Editing a nanobody against a MIP18 family-like protein

The target is a MIP18 family-like domain-containing protein from Bacilli: MDEALKENLIGALENVIDPELGIDIVNLGLIYDVDLNEEGTAIVTMTLTAMGCPLAGHIEADVKAALSDIPEVKDTQVNIVWSPPWSKDKMSRYAKIALGIPD

The starting binder is a nanobody, numbered sequentially along its chain: AVQLQASGGGFVQPGGSLRLSCAASGFKFSAYNMGWFRQAPGKEREFVSYILAGPDRKYYEDSVKGRFTISRDNSKNTVYLQMNSLRAEDTATYYCAAEKPRLGDEPGPYYWGQGTQVTVSS

Co-folded model of the target and the binder:
Amino acid sequence: MDEALKENLIGALENVIDPELGIDIVNLGLIYDVDLNEEGTAIVTMTLTAMGCPLAGHIEADVKAALSDIPEVKDTQVNIVWSPPWSKDKMSRYAKIALGIPD
Amino acid sequence: AVQLQASGGGFVQPGGSLRLSCAASGFKFSAYNMGWFRQAPGKEREFVSYILAGPDRKYYEDSVKGRFTISRDNSKNTVYLQMNSLRAEDTATYYCAAEKPRLGDEPGPYYWGQGTQVTVSS
């Protein structure tokens, strides 16, 4: 997958908002990898915050919807993983500022 | 090599306006969150404004809301800060910054530009 397409996929994922925090899942540091195979399947490897288990289906559906707008994406597979565990240190500086979290 | 070149600072009276520009090179500009920070003498660097890479989403420090506007032009690799209704407390060196959102444990690249001085005084 070329880097321009990868960046487009990541940009689309910035539209997926964690409903408890109000920050997108990319800036929260929840996305571990994004890839697109030759069959047009986007493969998103991501985690959730420690309290995010009940929201997994909601966030997964929003990920699939956000990537469905990308012409090269025919299908989306979301892999929720728990290792490495998420921590606030994975957030972008934008996300920390927006949430009032000190570095 | 990464370069962030901030310009547009100067001397202005209270109530005046300035427009800062930050021209970027050496990275994929459209993939980076862009931001403005400022530092007055004897104070820590403080956040002013961010604009996200993907969606057109902007964030402002409370004291500048309604007076400052951040914008970006990806075709020119440039981020702007329009500063209106300037006050003496806005006097600072203004810095632009670029941040790629993190993926997993890999640290996101983060770059600072050279600052441009803004002085608001009667």

Every structure and binding outcome here comes from computational prediction, with nothing measured.

The first mutant changes the binder's alanine 53 to isoleucine, in CDR2, where the alanine only grazes target Glu14. Does predicted binding drop?

Prediction: No, it climbs, and this becomes the running best. Ile53 rests against target Gly11 and hydrogen-bonds through its backbone to target Glu14. The larger side chain probably fills space that the glycine leaves open on the helix.

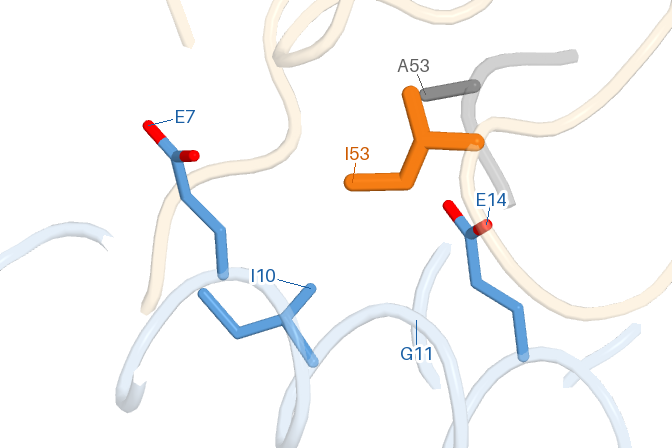
Alanine 53 to isoleucine near target Gly11 and Glu14, with the old side chain gray, the new one orange and target residues blue. These views use one predicted model apiece and draw its polar contacts as dashes; the description keeps to bonds found in a majority of the models.

In CDR3, binder Arg102 has no steady partner in the running best. Is arginine 102 to alanine expected to enhance affinity, reduce it or leave it alone?

Prediction: Affinity-reducing, so arginine stays. Alanine finds no partner either, and although binder Arg57 gains a hydrogen bond to target Asn15, the contacts do not explain the loss.

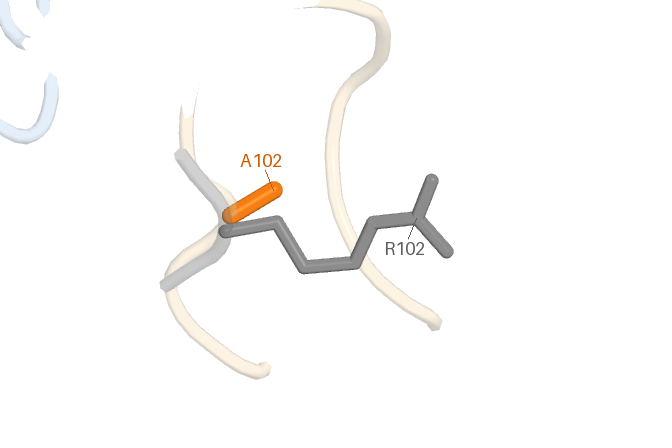
Arginine 102 to alanine, with no target residue close enough to draw.

Binder Tyr50 lies against target Tyr94, Ile53 covers target Gly11, and the backbones of Ile53 and Gly54 bond to target Glu14. Would modelled binding be better or worse after tyrosine 50 to asparagine, isoleucine 53 to tyrosine and glycine 54 to lysine?

Prediction: Far worse, and the edits are dropped. The binder can no longer be placed reliably. Lost aromatic packing or crowding in CDR2 could be responsible.

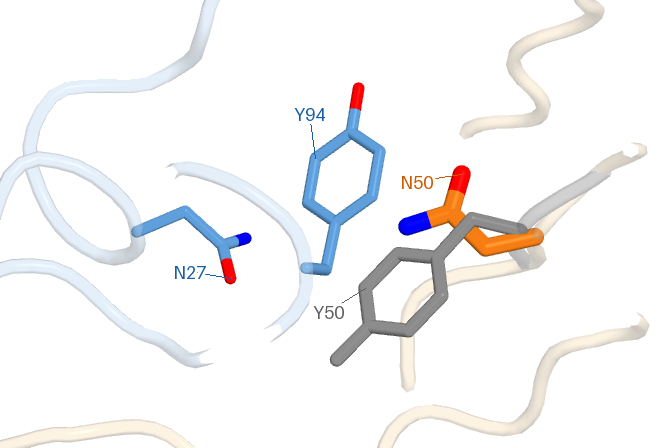
Tyrosine 50 to asparagine, laid onto the earlier pose near target Asn27 and Tyr94.

In CDR1, binder Lys28 leans on target Glu7 and forms a salt bridge with it. Does predicted binding drop with lysine 28 to threonine?

Prediction: Yes, it drops, so lysine stays. Threonine makes no lasting contact, probably because it is too short and lacks the complementary charge.

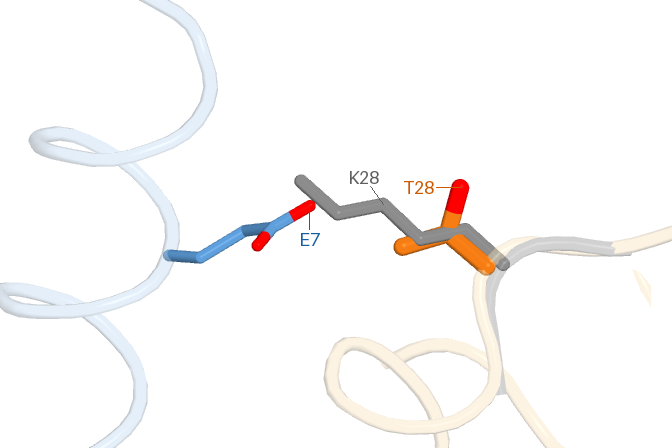
Lysine 28 to threonine beside target Glu7.

Changing tyrosine 50 to aspartate replaces only the CDR2 ring that meets target Tyr94. Should its expected effect on affinity be called enhancing, reducing or neutral?

Prediction: Strongly affinity-reducing, and the edit is discarded. No dependable pose emerges. Both small polar replacements tried here accompany a lost pose, suggesting that the interface needs the ring's broad surface.

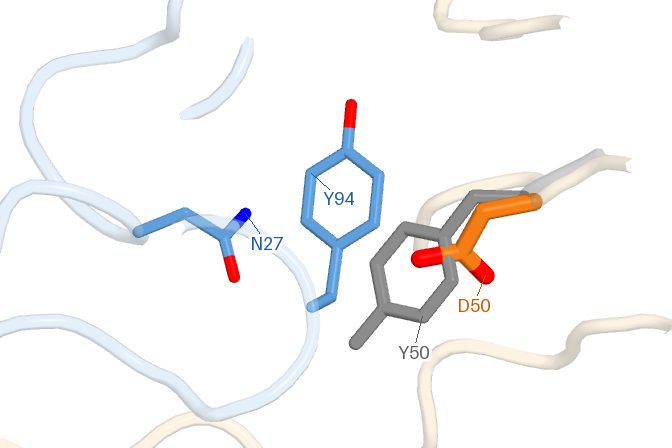
Tyrosine 50 to aspartate near target Asn27 and Tyr94.

In the binder's CDR1, Tyr32 has no steady contact and Asn33 hydrogen-bonds to target Glu14, while CDR3's Leu103 touches target Ile10 and Ile31. Would modelled binding be better or worse after tyrosine 32 to phenylalanine, asparagine 33 to leucine and leucine 103 to isoleucine?

Prediction: Better, and all three edits join the running best. Phe32 remains unengaged, Ile103 keeps the same partners, and Leu33 meets target Tyr94. The pose shifts, bringing binder Leu52 onto that tyrosine, moving framework Phe47 from it to target Ile97, and moving binder Ile53 from target Gly11 to Glu14. Improved hydrophobic packing is plausible, though no single edit can take the credit.

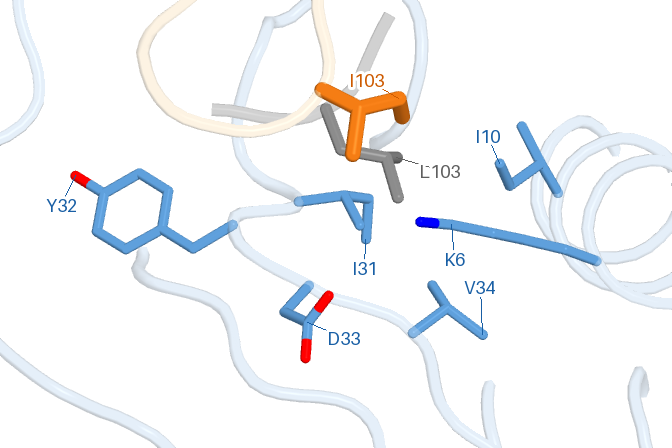
Leucine 103 to isoleucine near target Ile10, Ile31 and Tyr32.

Binder Gly54 hydrogen-bonds through its backbone to target Glu14. Judge glycine 54 to proline: does predicted binding drop?

Prediction: No, it holds about steady, and glycine stays. Proline has no backbone amide hydrogen to donate, but it presses against target Glu14, perhaps offsetting the lost bond.

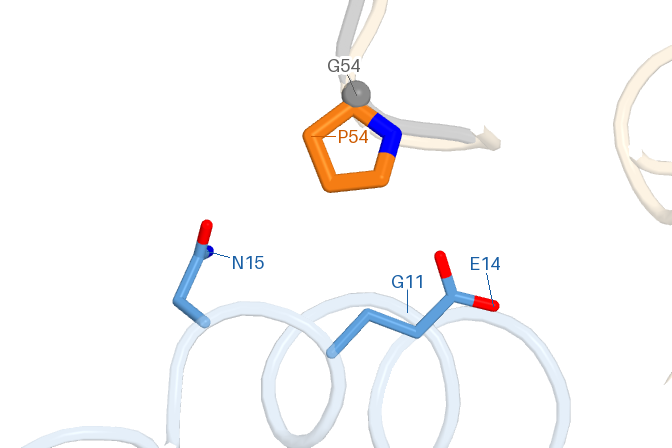
Glycine 54 to proline near target Gly11, Glu14 and Asn15.

Binder Leu52 touches target Glu14 and Tyr94, binder Tyr59 touches target Tyr94 and Ala98, and binder Ile103 touches target Ile10 and Ile31. Are leucine 52 to isoleucine, tyrosine 59 to phenylalanine and isoleucine 103 to leucine together expected to enhance, reduce or preserve affinity?

Prediction: Strongly affinity-reducing, so none is kept. Leu103 retains its partners, but Ile52 and Phe59 hold only target Tyr94, and binder residues 53, 54 and 57 lose their hydrogen bonds to target Glu14. Even conservative swaps can apparently unseat CDR2.

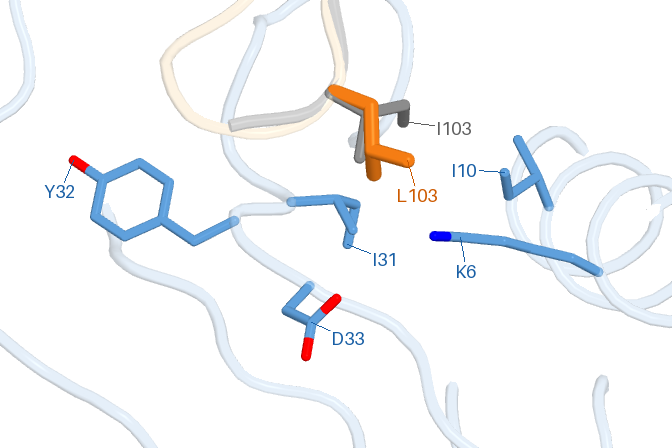
Isoleucine 103 to leucine near target Lys6, Ile10 and Ile31.

Binder Leu52 spans target Glu14 and Tyr94, binder Ile53 touches and bonds to that glutamate, and binder Arg102 rests against the like-charged target Lys90. Would modelled binding be better or worse after leucine 52 to lysine, isoleucine 53 to methionine and arginine 102 to phenylalanine?

Prediction: Far worse, and the running best stands. The new side chains keep those packing partners, and Lys52 adds a salt bridge to target Asp24. However, binder residues 53, 54 and 57 again lose their bonds to target Glu14, which probably outweighs the gain.

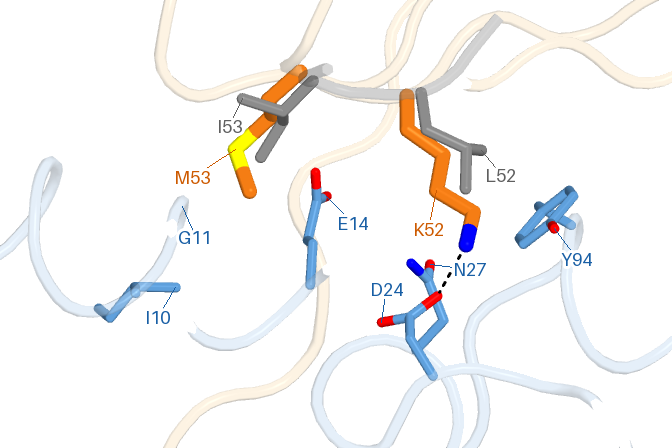
Leucine 52 to lysine and isoleucine 53 to methionine near target Glu14, Asp24 and Tyr94.

In CDR3, Glu99 nestles against target Ser92 and Arg93 and hydrogen-bonds to the backbone of target Arg93 and Tyr94. Does predicted binding drop when glutamate 99 to valine joins leucine 52 to valine and isoleucine 53 to lysine, both at sites touching target Glu14?

Prediction: Yes, it drops sharply, and all three are discarded. The pose becomes uncertain. Valine cannot reproduce glutamate's hydrogen bonds, though the CDR2 edits may also contribute.

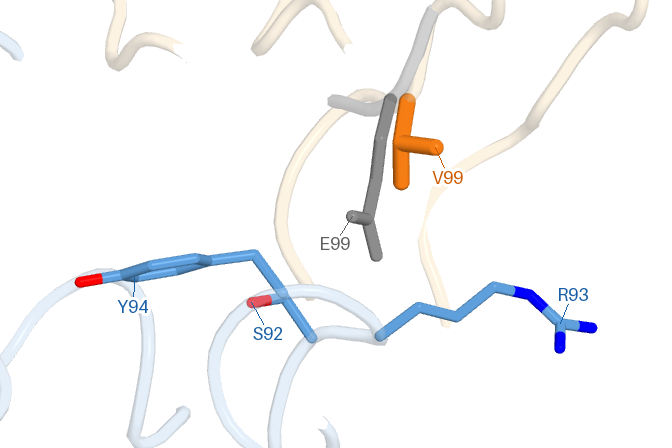
Glutamate 99 to valine, laid onto the earlier pose near target Ser92, Arg93 and Tyr94.

Binder Lys100, in CDR3, forms a salt bridge with target Glu7. Is lysine 100 to histidine expected to be affinity-enhancing, affinity-reducing or affinity-neutral?

Prediction: Affinity-reducing, so lysine remains. Histidine, shorter and mostly uncharged, has no stable partner. Binder Arg102 gains a bond to the backbone of target Lys90, apparently too little to replace the bridge.

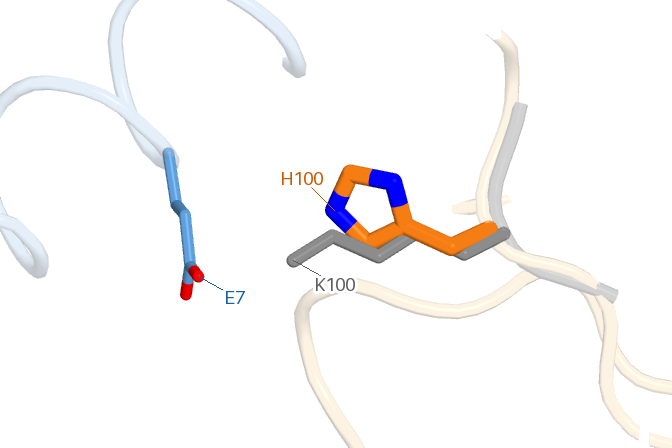
Lysine 100 to histidine beside target Glu7.

Would modelled binding be better or worse after glutamate 99 to tryptophan alone, replacing the side chain that bonds to the backbone of target Arg93 and Tyr94?

Prediction: Far worse, and glutamate is retained. The mutant has no convincing pose. Backbone amides at the start of a helix suit a carboxylate, which may be why neither tryptophan nor valine appears to fit here.

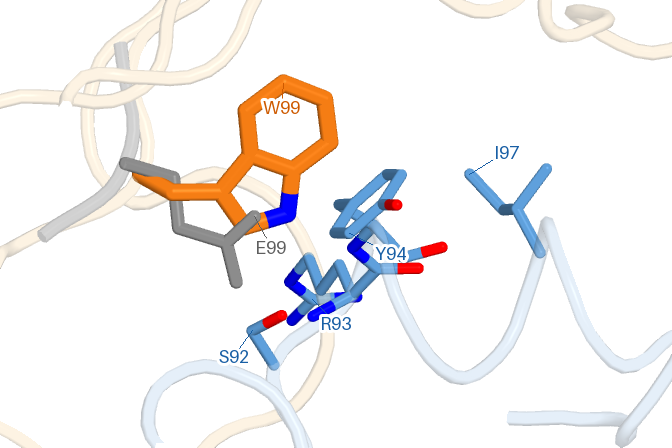
Glutamate 99 to tryptophan, laid onto the earlier pose near target Ser92, Arg93, Tyr94 and Ile97.

Now judge glycine 54 to serine, where the binder's backbone bonds to target Glu14. Does predicted binding drop?

Prediction: No, it climbs, and serine enters the running best. The same bond persists with nothing added, so the contacts leave the gain unexplained. Serine might restrain the loop while keeping the amide hydrogen that proline lacks.

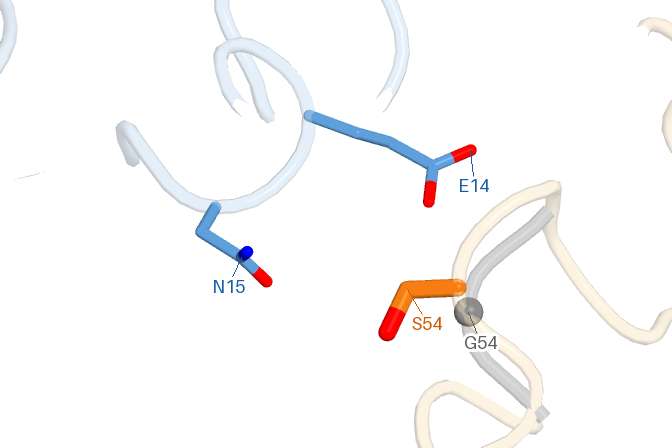
Glycine 54 to serine near target Glu14 and Asn15.

In CDR3, Arg102 touches target Lys90, Ile103 meets target Ile10 and Ile31, and binder Tyr110 lies against target Arg93. Are arginine 102 to glutamate, isoleucine 103 to leucine and tyrosine 110 to glutamine expected to enhance, reduce or preserve affinity?

Prediction: Strongly affinity-reducing, so all are dropped. Leu103 keeps its partners, Glu102 only brushes target Val26 and Ile31, and Gln110 disengages as binder Pro109 meets target Arg93. Binder Gly104 loses its backbone bond to target Ile31. These losses probably outweigh any relief of charge repulsion.

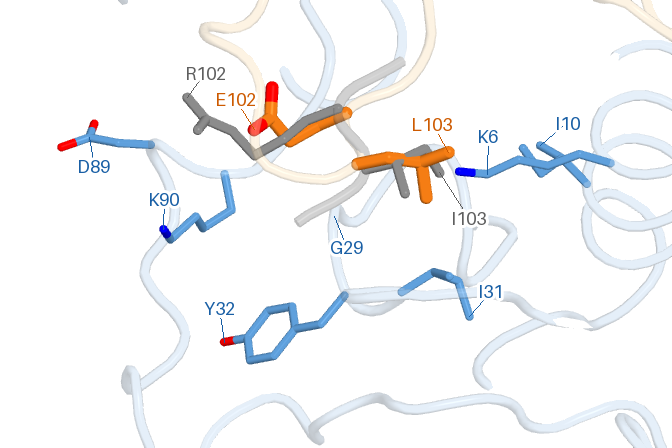
Isoleucine 103 to leucine and arginine 102 to glutamate near target Ile10, Ile31 and Lys90.

Binder Asp105, also in CDR3, just skims target Pro84 in the running best. Would modelled binding be better or worse after aspartate 105 to serine?

Prediction: Neither, it should be similar, and aspartate stays. Serine has no consistent contact, suggesting that this position contributes little in this design.

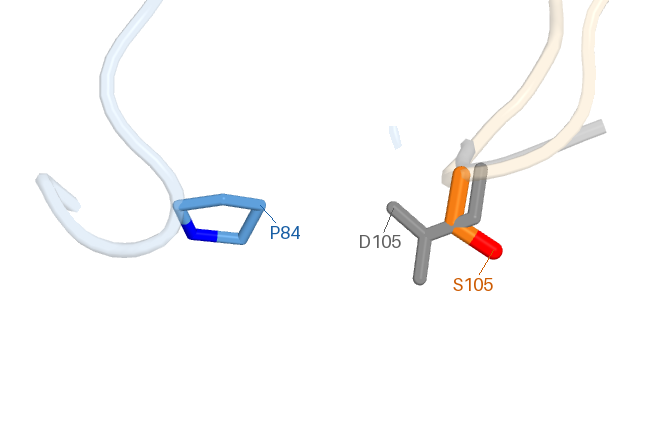
Aspartate 105 to serine near target Pro84.

Binder Lys28 now touches target Glu7 without a salt bridge, binder Arg102 sits against the positive target Lys90, and CDR3's Gly108 has no steady partner. Does predicted binding drop with lysine 28 to threonine, arginine 102 to alanine and glycine 108 to serine?

Prediction: No, it climbs, and all three are carried forward. Thr28 and Ala102 make only glancing contacts and Ser108 no lasting one, but binder Leu33 reaches target Asn27 and binder Glu106 forms a salt bridge with target Lys6. Easing repulsion may help CDR3 settle. Yet the first two edits each hurt alone earlier, so any benefit seems to depend on the surrounding sequence.

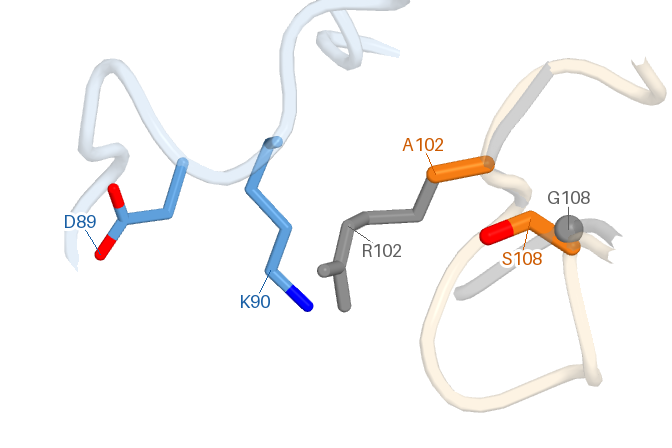
Arginine 102 to alanine and glycine 108 to serine, with target Asp89 and Lys90.

Binder Thr28 grazes target Glu7, binder Ser54 bonds to target Glu14, and binder Tyr110 lies against target Arg93. Are threonine 28 to lysine, serine 54 to glycine and tyrosine 110 to leucine expected to enhance, reduce or preserve affinity?

Prediction: Affinity-reducing, so the running best stands. Lys28 regains its salt bridge and Gly54 keeps the backbone bond, but Leu110 hardly reaches target Arg93. Binder Leu33 leaves target Asn27, binder Glu99 loses its bond to target Tyr94, and binder Asp105 loses a bridge to target Lys90. The missing ring and the missing serine could both matter.

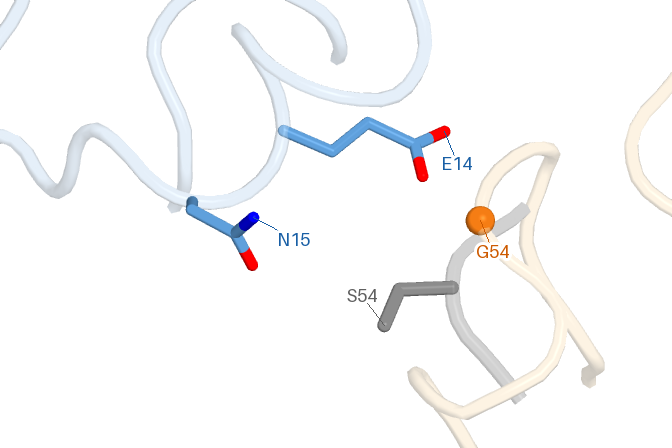
Serine 54 to glycine near target Glu14 and Asn15.

The overall best, predicted to bind far better than the start, carries Thr28, Phe32, Leu33, Ile53, Ser54, Ala102, Ile103 and Ser108: AVQLQASGGGFVQPGGSLRLSCAASGFTFSAFLMGWFRQAPGKEREFVSYILISPDRKYYEDSVKGRFTISRDNSKNTVYLQMNSLRAEDTATYYCAAEKPAIGDEPSPYYWGQGTQVTVSS

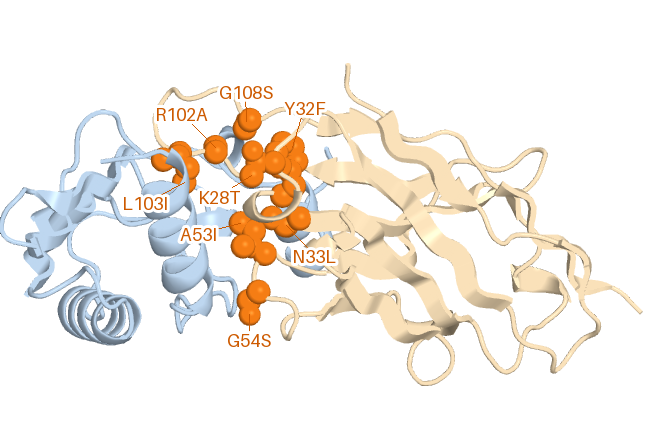
The final complex, with the target pale blue, the binder pale orange and side chains that differ from the start as orange spheres.

The predictions favor a binder that covers target Tyr94 with aromatic and aliphatic side chains, here Leu33, Tyr50, Leu52 and Tyr59, while framework Phe37 and Phe47 cover target Ile97. In CDR2 they favor isoleucine at 53 and serine at 54, both bonding through their backbones to target Glu14, with binder Arg57 pairing with target Asp24.

In CDR3 they favor glutamate at 99 for the backbone of target Arg93 and Tyr94, lysine at 100 and a branched hydrophobic residue at 103 for target Ile10 and Ile31. The backbone bond from binder Gly104 and the ring of binder Tyr110 also look worth keeping. They disfavor small polar residues at binder position 50, hydrophobic ones at 99, and combinations that break CDR2's hydrogen bonds to target Glu14.